The target was a CBS domain-containing protein.

Target sequence: MLLVRHIMKKNVLVLTEDATVKDTLDLMLENYAGSVVIVDKETGRKPIGIVTERDILSKIVNLRKPLETPIKEIMSSPVITISPDEPVEKAAELMTEKKIKKLPVVENGELVGIITLTDIVASGVKLEEAVLRELARWFPIRKRQLMGG

Starting binder sequence: MDKEEEFKALKKLKKKLEKRIDSGKLKKSDEYIDVILYYMEFLIYRLEKGGGPEDVRDDAEELIDFLDDYFFPKDDDDDDDDDFDDDDDDDDD

Predicted structure:
């Protein structure tokens, strides 16, 4: 059984809640990434939100907000997370249920990784047909990638 | 082909916006223009670096649609002398 810990990315981009949209885009650009996890100021280890490039498009660009906007104003909060000990299928189910493509991975209240729909597809893991249909319904996934090529 | 479509469309939109800035129809001092240009450059870079992930292409398509409607609406029903040129770099001399 493939677990979240086996396919999650351990090198997670983080910023604290007082960062700006510009700080977030700069970090994404520097690291060729599409998301940043927002962590608490006090420990720097507890996820409190997540921001994606889609969030910036919909909440900043489309709403005419400045790049100096604090990231906490647009982050998804409270953040939806998953344990590294859960099966990958559970991550996929949660993504469809919550209509999200990215889950911070949390162990003992602390951020340990991030798992994405793209990573699940790229892993070649076989998902049950019901889960696959729900993912294709909400997130168009190229079936060729799911066949492992 | 699909990857080049979003990339080409973003570059073409960027040229159209820059033309309006140069002509004074858009004020460069408008902070929103800075936000748009910055985010367009971000997406162009993500696409140019190997076609980008599929979600980058989705975001580019959405931005293209938004900017088209916002800056170049089809209202006014002018017989549109503003037909776009094919500014494909391969064709320009």
């Amino acid at each position: 059984m493939l677990l979240v810990r086996h396919i999650m990315k351990k090198n997670v981009l983080v910023l604290t809640e007082d960062a700006t949209v510009k700080d977030t885009l700069d970090l994404m650009l520097e690291n060729y990434a599409g998301s940043v996890v927002i962590v608490d100021k006090e420990t720097g280890r507890k996820p409190i939100g997540i921001v994606t490039e889609r969030d910036i498009l919909s909440k900043i660009v489309n709403l005419r907000k400045p790049l100096e906007t604090p990231i906490k104003e647009i982050m998804s909060s409270p953040v939806i997370t998953i344990s590294p000990d859960e099966p990958v299928e559970k991550a996929a189910e949660l993504m469809t249920e919550k209509k999200i493509k990215k889950l911070p991975v949390v162990e003992n209240g602390e951020l340990v990784g991030i798992i994405t729909l793209t990573d699940i597809v790229a892993s070649g893991v076989k998902l049950e047909e019901a889960v696959l249909r729900e993912l294709a319904r909400w997130f168009p996934i190229r079936k060729r990638q799911l066949m492992g090529g | 082909m699909d990857k080049e479509e979003e990339f080409k469309a973003l570059k073409k939109l960027k040229k159209k916006l820059e033309k309006r800035i140069d002509s004074g129809k858009l004020k460069k001092s408008d902070e929103y223009i800075d936000v748009i240009l910055y985010y367009m450059e971000f997406l162009i870079y993500r696409l140019e670096k190997g076609g980008g992930p599929e979600d980058v292409r989705d975001d580019a398509e959405e931005l293209i649609d938004f900017l088209d409607d916002y800056f170049f609406p089809k209202d006014d029903d002018d017989d549109d002398d503003d037909d776009f040129d094919d500014d494909d770099d391969d064709d320009d001399d």

All structures and binding outcomes described here were predicted by computation, and none was measured.

Round 1 made the substitution Asp59Asn in the binder's third helix. Asp59 had formed a salt bridge with target Arg54 and touched Leu57, but lay near the like charge of target Glu53. With this change, the binder was predicted to bind about as strongly as before. Asn59 still touched target Arg54 and Leu57, and the lost attraction may have offset the relieved repulsion. The starting design stayed.

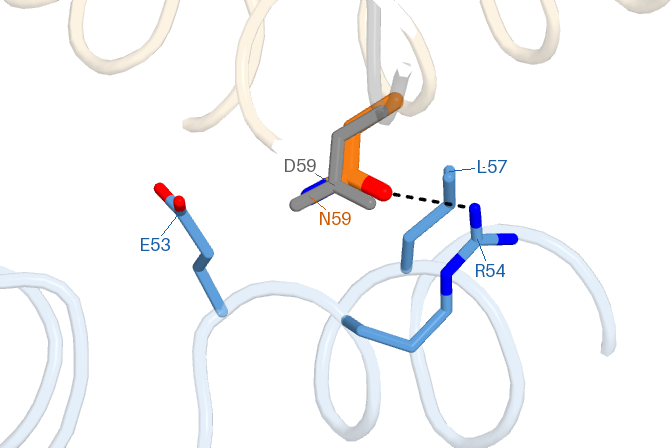
Asp59Asn, with the old side chain in gray, the new one in orange, and target Glu53, Arg54 and Leu57 in blue. Throughout, dashed lines are the polar contacts of just the one model drawn; only those that persist from model to model count as bonds in the text.

Round 2 paired Tyr32Leu, in a binder loop, with Glu54Asn in the third helix. Binder Tyr32 had touched target Val61 and Arg64, hydrogen-bonding to the valine's backbone, while Glu54 had formed a salt bridge with target Arg142. The pair probably left binding far weaker, by prediction, and was dropped. No reliable pose emerged, perhaps because two polar anchors went at once.

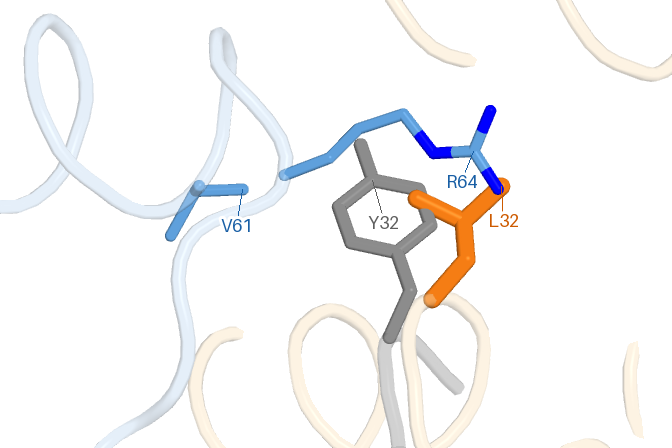
Tyr32Leu, overlaid on the earlier pose beside target Val61 and Arg64.

Round 3 changed the same two residues by Tyr32His and Glu54Asp. Predicted binding strength seemed higher than for the starting design, and both were carried forward. His32 touched target Arg64 and Lys65 and hydrogen-bonded to the Arg64 backbone. Asp54 met target Arg142 without the salt bridge. Retaining a polar ring and an acid may have suited these sites, though neither substitution was tested alone.

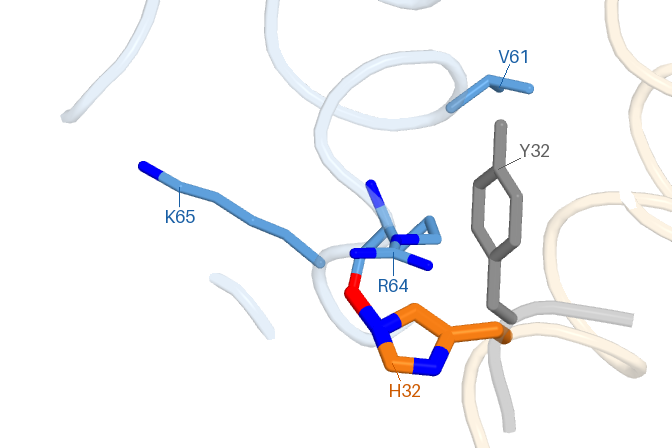
Tyr32His beside target Val61, Arg64 and Lys65.

Round 4 combined two loop substitutions, Asp2Gln and His32Asn. Asp2 had made no lasting contact, whereas His32 had rested against target Arg64 and Lys65. So edited, the binder was expected to bind far less strongly, and the pair was discarded. The variant could not be placed with confidence. Losing the histidine ring was the likelier cause, given its position at the interface.

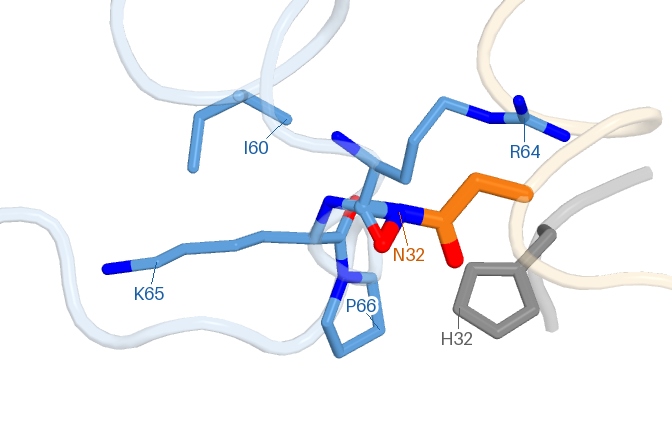
His32Asn with target Ile60, Arg64, Lys65 and Pro66.

Round 5 tried Tyr45His in the second helix, where the tyrosine had touched target Leu29 and hydrogen-bonded to target Tyr32. Modelled binding probably tightened, and this became the best design so far. His45 kept only the Leu29 contact, and the binder also lost some packing against target Val61, Lys65 and Pro66. The contacts did not explain the gain.

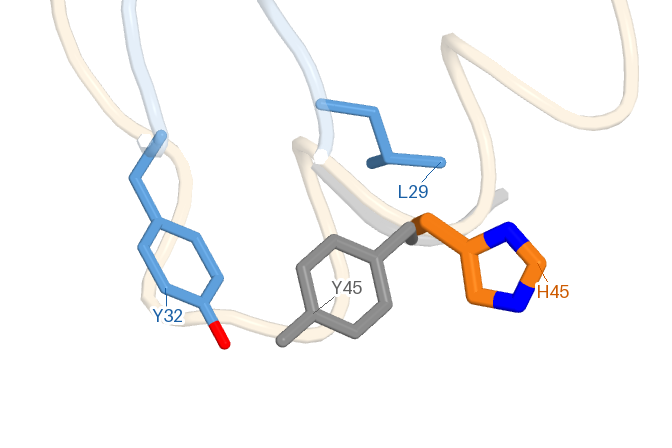
Tyr45His next to target Leu29 and Tyr32.

Round 6 joined Phe42Ile with Asp59Asn. Phe42, in the second helix, had nestled among target Leu25, Met28, Leu29 and Glu53, and Asp59 had paired with target Arg54. Computed affinity seemed lower than for the best design so far, so neither was kept. Ile42 reached only the two leucines, while Asn59 hydrogen-bonded to target Arg54. The smaller, branched isoleucine plausibly filled the site less well than a flat ring.

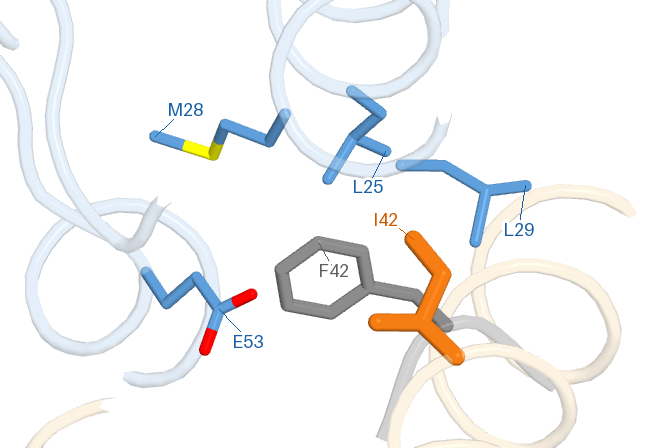
Phe42Ile among target Leu25, Met28, Leu29 and Glu53.

Round 7 introduced Arg46Tyr in the second helix and Glu62Asp in the third. Arg46 had formed a salt bridge with target Glu53. Glu62 had formed another with target Arg54, besides contacting target Leu57 and Asn62. With both changes, the binder was predicted to bind far more weakly, and they were set aside. No dependable pose was found. Removing one charge and shortening the other's reach may have broken both bridges.

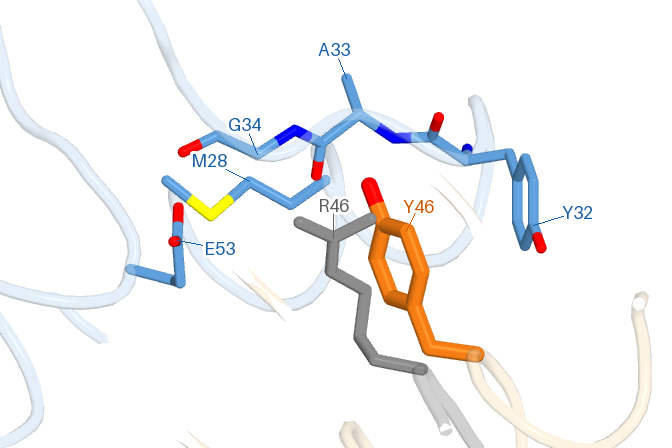
Arg46Tyr near target Met28, Tyr32, Ala33, Gly34 and Glu53.

Round 8 applied Asp59Asn alone to the best design so far, whose aspartate still lay by target Glu53, Arg54 and Leu57. This probably left predicted binding about as tight, and Asp59 stayed. Asn59 kept the packing but lost the salt bridge. Its neutrality here pointed to Phe42Ile as the source of the decline in round 6.

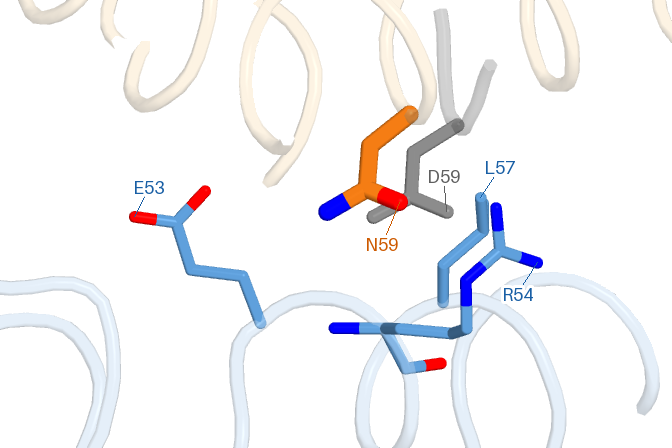
Asp59Asn beside target Glu53, Arg54 and Leu57.

Round 9 made Tyr39Ser in the second helix. Tyr39 had lain against target Leu25, Ile56, Leu57 and Val61 and hydrogen-bonded to the backbone of target Glu53. Modelled binding strength seemed far lower, and the tyrosine was retained. The variant had no convincing placement, presumably because serine was too small to cover that hydrophobic patch or reach the backbone.

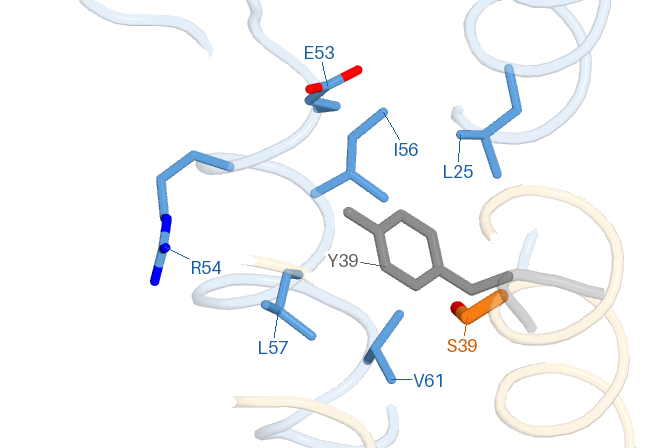
Tyr39Ser, overlaid on the earlier pose with target Leu25, Glu53, Arg54, Ile56, Leu57 and Val61.

Round 10 tested Phe42His, replacing the ring that touched target Leu25, Met28, Leu29 and Glu53. With this substitution, the binder was expected to bind more strongly, and it was carried forward. His42 preserved those contacts and added a hydrogen bond to target Glu53, while binder Val35 regained target Val61 and Pro66. Unlike isoleucine, histidine apparently offered both the flat shape and a polar partner for the site's acidic edge.

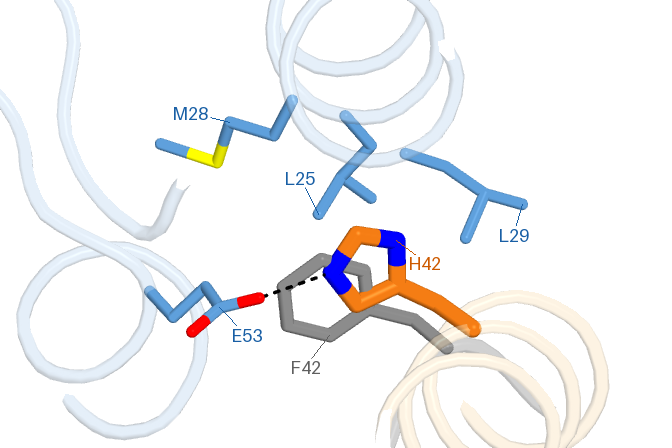
Phe42His among target Leu25, Met28, Leu29 and Glu53.

Round 11 combined Glu41Lys in the second helix with Lys49His in the following loop. Neither original residue had held a steady contact with the target. The pair probably made computed binding much looser and was dropped. Lys41 made no stable contact, His49 touched target Tyr32, and binder Arg46 lost its backbone's hydrogen bond to that tyrosine. The charge reversal may have disturbed the binder itself, but the contacts explained little.

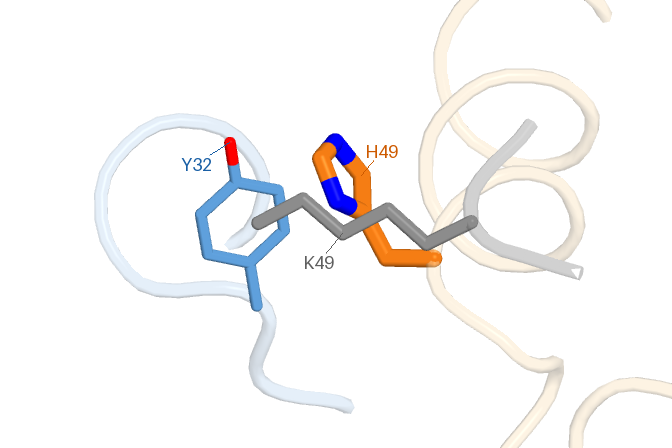
Lys49His beside target Tyr32.

Round 12 brought Tyr38Asn in the second helix and Phe66Ser in the third. Tyr38 had touched target Lys22, Leu25 and Leu67 and hydrogen-bonded to Asp26, while Phe66 had only grazed target Asn62. Predicted affinity seemed far below that of the best design so far, and neither was adopted. The pose shifted, with Asn38 meeting target Leu29 and the Ser66 backbone bonding to target Asn62. Binder Tyr39 lost its hold on target Glu53 and Ile56, suggesting that the neighbouring ring had helped position the helix.

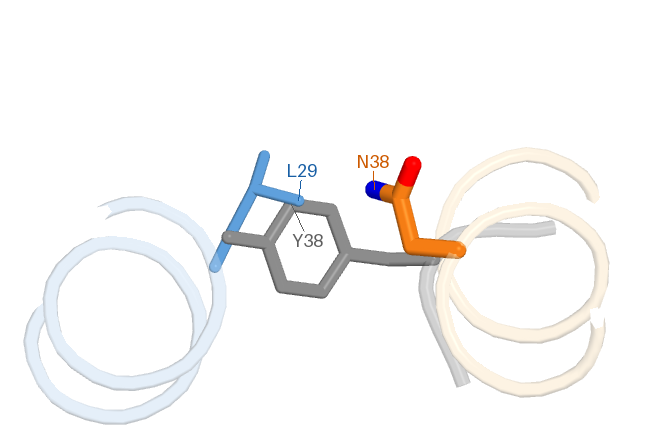
Tyr38Asn near target Leu29, with the old binder overlaid on the new pose.

Round 13 made Leu47Arg in the second helix and Glu61Gly in the third, neither at a position in steady contact with the target. So changed, the binder was predicted to bind far less strongly, and both were rejected. The new residues made no lasting contact either. Binder Val35 lost target Pro66, and Arg46 gained a hydrogen bond to the backbone of target Ala33. The cost may have been internal, since glycine destabilizes helices and arginine substitutes poorly for a packed leucine.

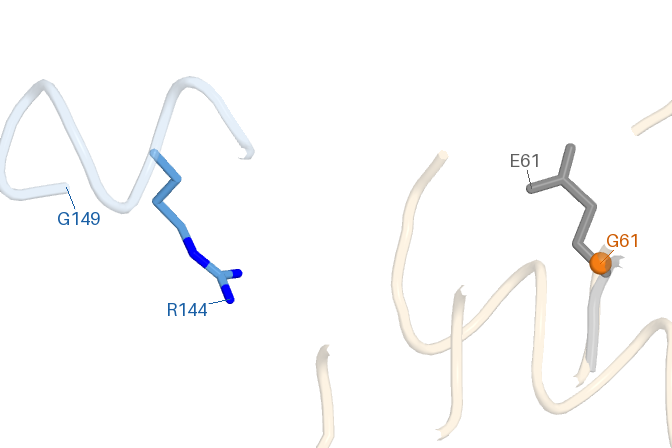
Glu61Gly with target Arg144 and Gly149.

Round 14 paired Arg46Ile with Asp54Gln. Arg46 had touched target Leu29, Tyr32 and Ala33, hydrogen-bonding with the tyrosine and bridging to target Glu53. Asp54 had hydrogen-bonded to target Gln145. Modelled binding was probably far weaker, and the pair was discarded. No trustworthy pose formed. As in round 7, suspicion fell on losing the arginine, though it was never replaced alone.

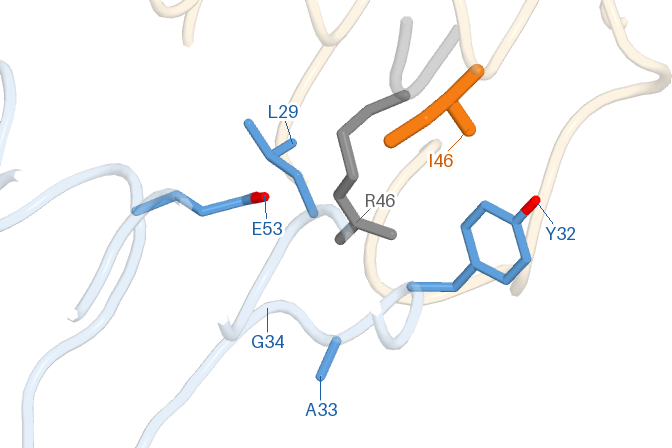
Arg46Ile near target Leu29, Tyr32, Ala33, Gly34 and Glu53.

Round 15 tried Tyr38Ala by itself, removing the side chain that met target Lys22, Leu25, Asp26 and Leu67. Computed binding strength seemed far lower, so Tyr38 stayed. The variant could not be docked reliably. Alanine offered neither the broad surface nor the hydroxyl, which supported the view that losing this tyrosine had also hurt in round 12.

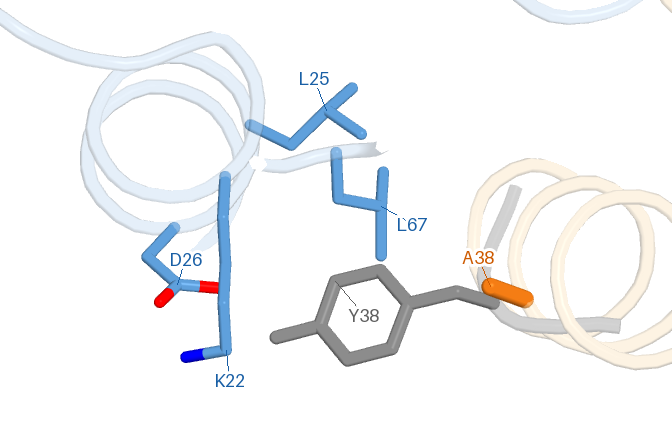
Tyr38Ala, overlaid on the earlier pose with target Lys22, Leu25, Asp26 and Leu67.

Round 16 combined Val35Ala in the second helix with Lys49His. Val35 had touched target Val61, Pro66 and Leu67, while Lys49 had lacked a steady partner. With these substitutions, the binder was expected to bind more strongly, and both were kept. Ala35 touched only target Leu67, His49 just brushed target Tyr32, and Asp54 lost its bond to target Gln145, so the contacts did not account for the improvement. The tolerance of His49 here made Glu41Lys the likelier problem in round 11.

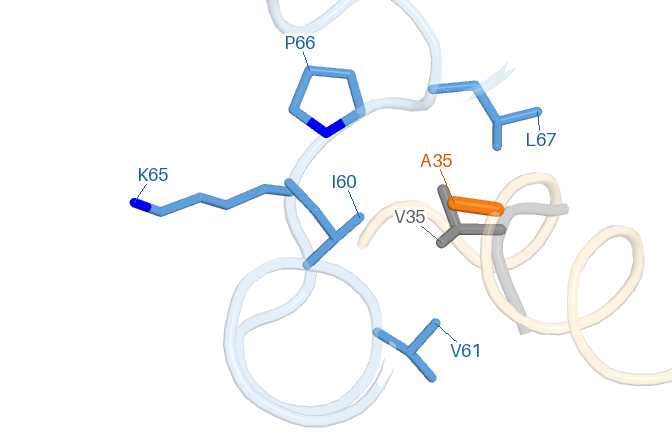
Val35Ala beside target Ile60, Val61, Lys65, Pro66 and Leu67.

The round 16 design was the best overall, with predicted binding far stronger than at the start. It carried Tyr32His, Val35Ala, Phe42His, Tyr45His, Lys49His and Glu54Asp.

Final binder sequence: MDKEEEFKALKKLKKKLEKRIDSGKLKKSDEHIDAILYYMEHLIHRLEHGGGPDDVRDDAEELIDFLDDYFFPKDDDDDDDDDFDDDDDDDDD

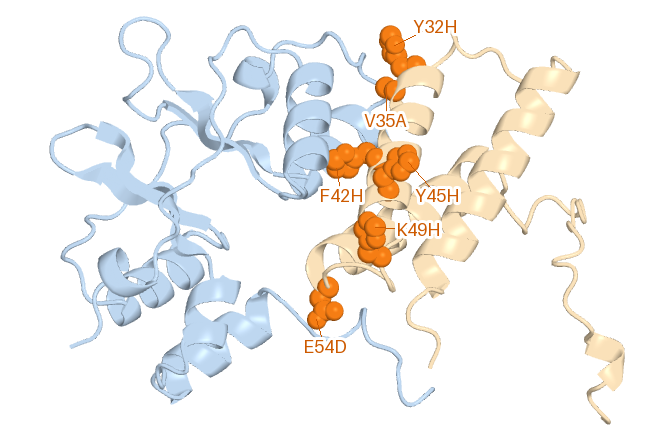
The whole final complex, with the target in pale blue, the binder in pale orange and side chains that differ from the start as orange spheres.

The predictions favored a binder whose second helix laid rings with polar groups across the target's hydrophobic surface. Binder Tyr38 and Tyr39 had the clearest support, covering the area around target Leu25 while hydrogen-bonding to target Asp26 and the Glu53 backbone, respectively. At binder position 42, histidine was preferred to phenylalanine, and isoleucine appeared poorer than either. Histidine also beat tyrosine at 45. Paired substitutions gave less direct support for arginine at 46, facing target Glu53, and a hydrogen-bonding ring at 32, by target Arg64. On the third helix, Glu62 seemed worth keeping opposite target Arg54, whereas position 59 accepted aspartate or asparagine. Alanine sufficed at 35.

The predictions disfavored small side chains at binder positions 38 and 39 and every pair that removed Arg46. Pairs containing Glu41Lys, or Leu47Arg with Glu61Gly, also fared badly, which argued for caution with new positive charges or glycine in the binder's helices, even away from the interface.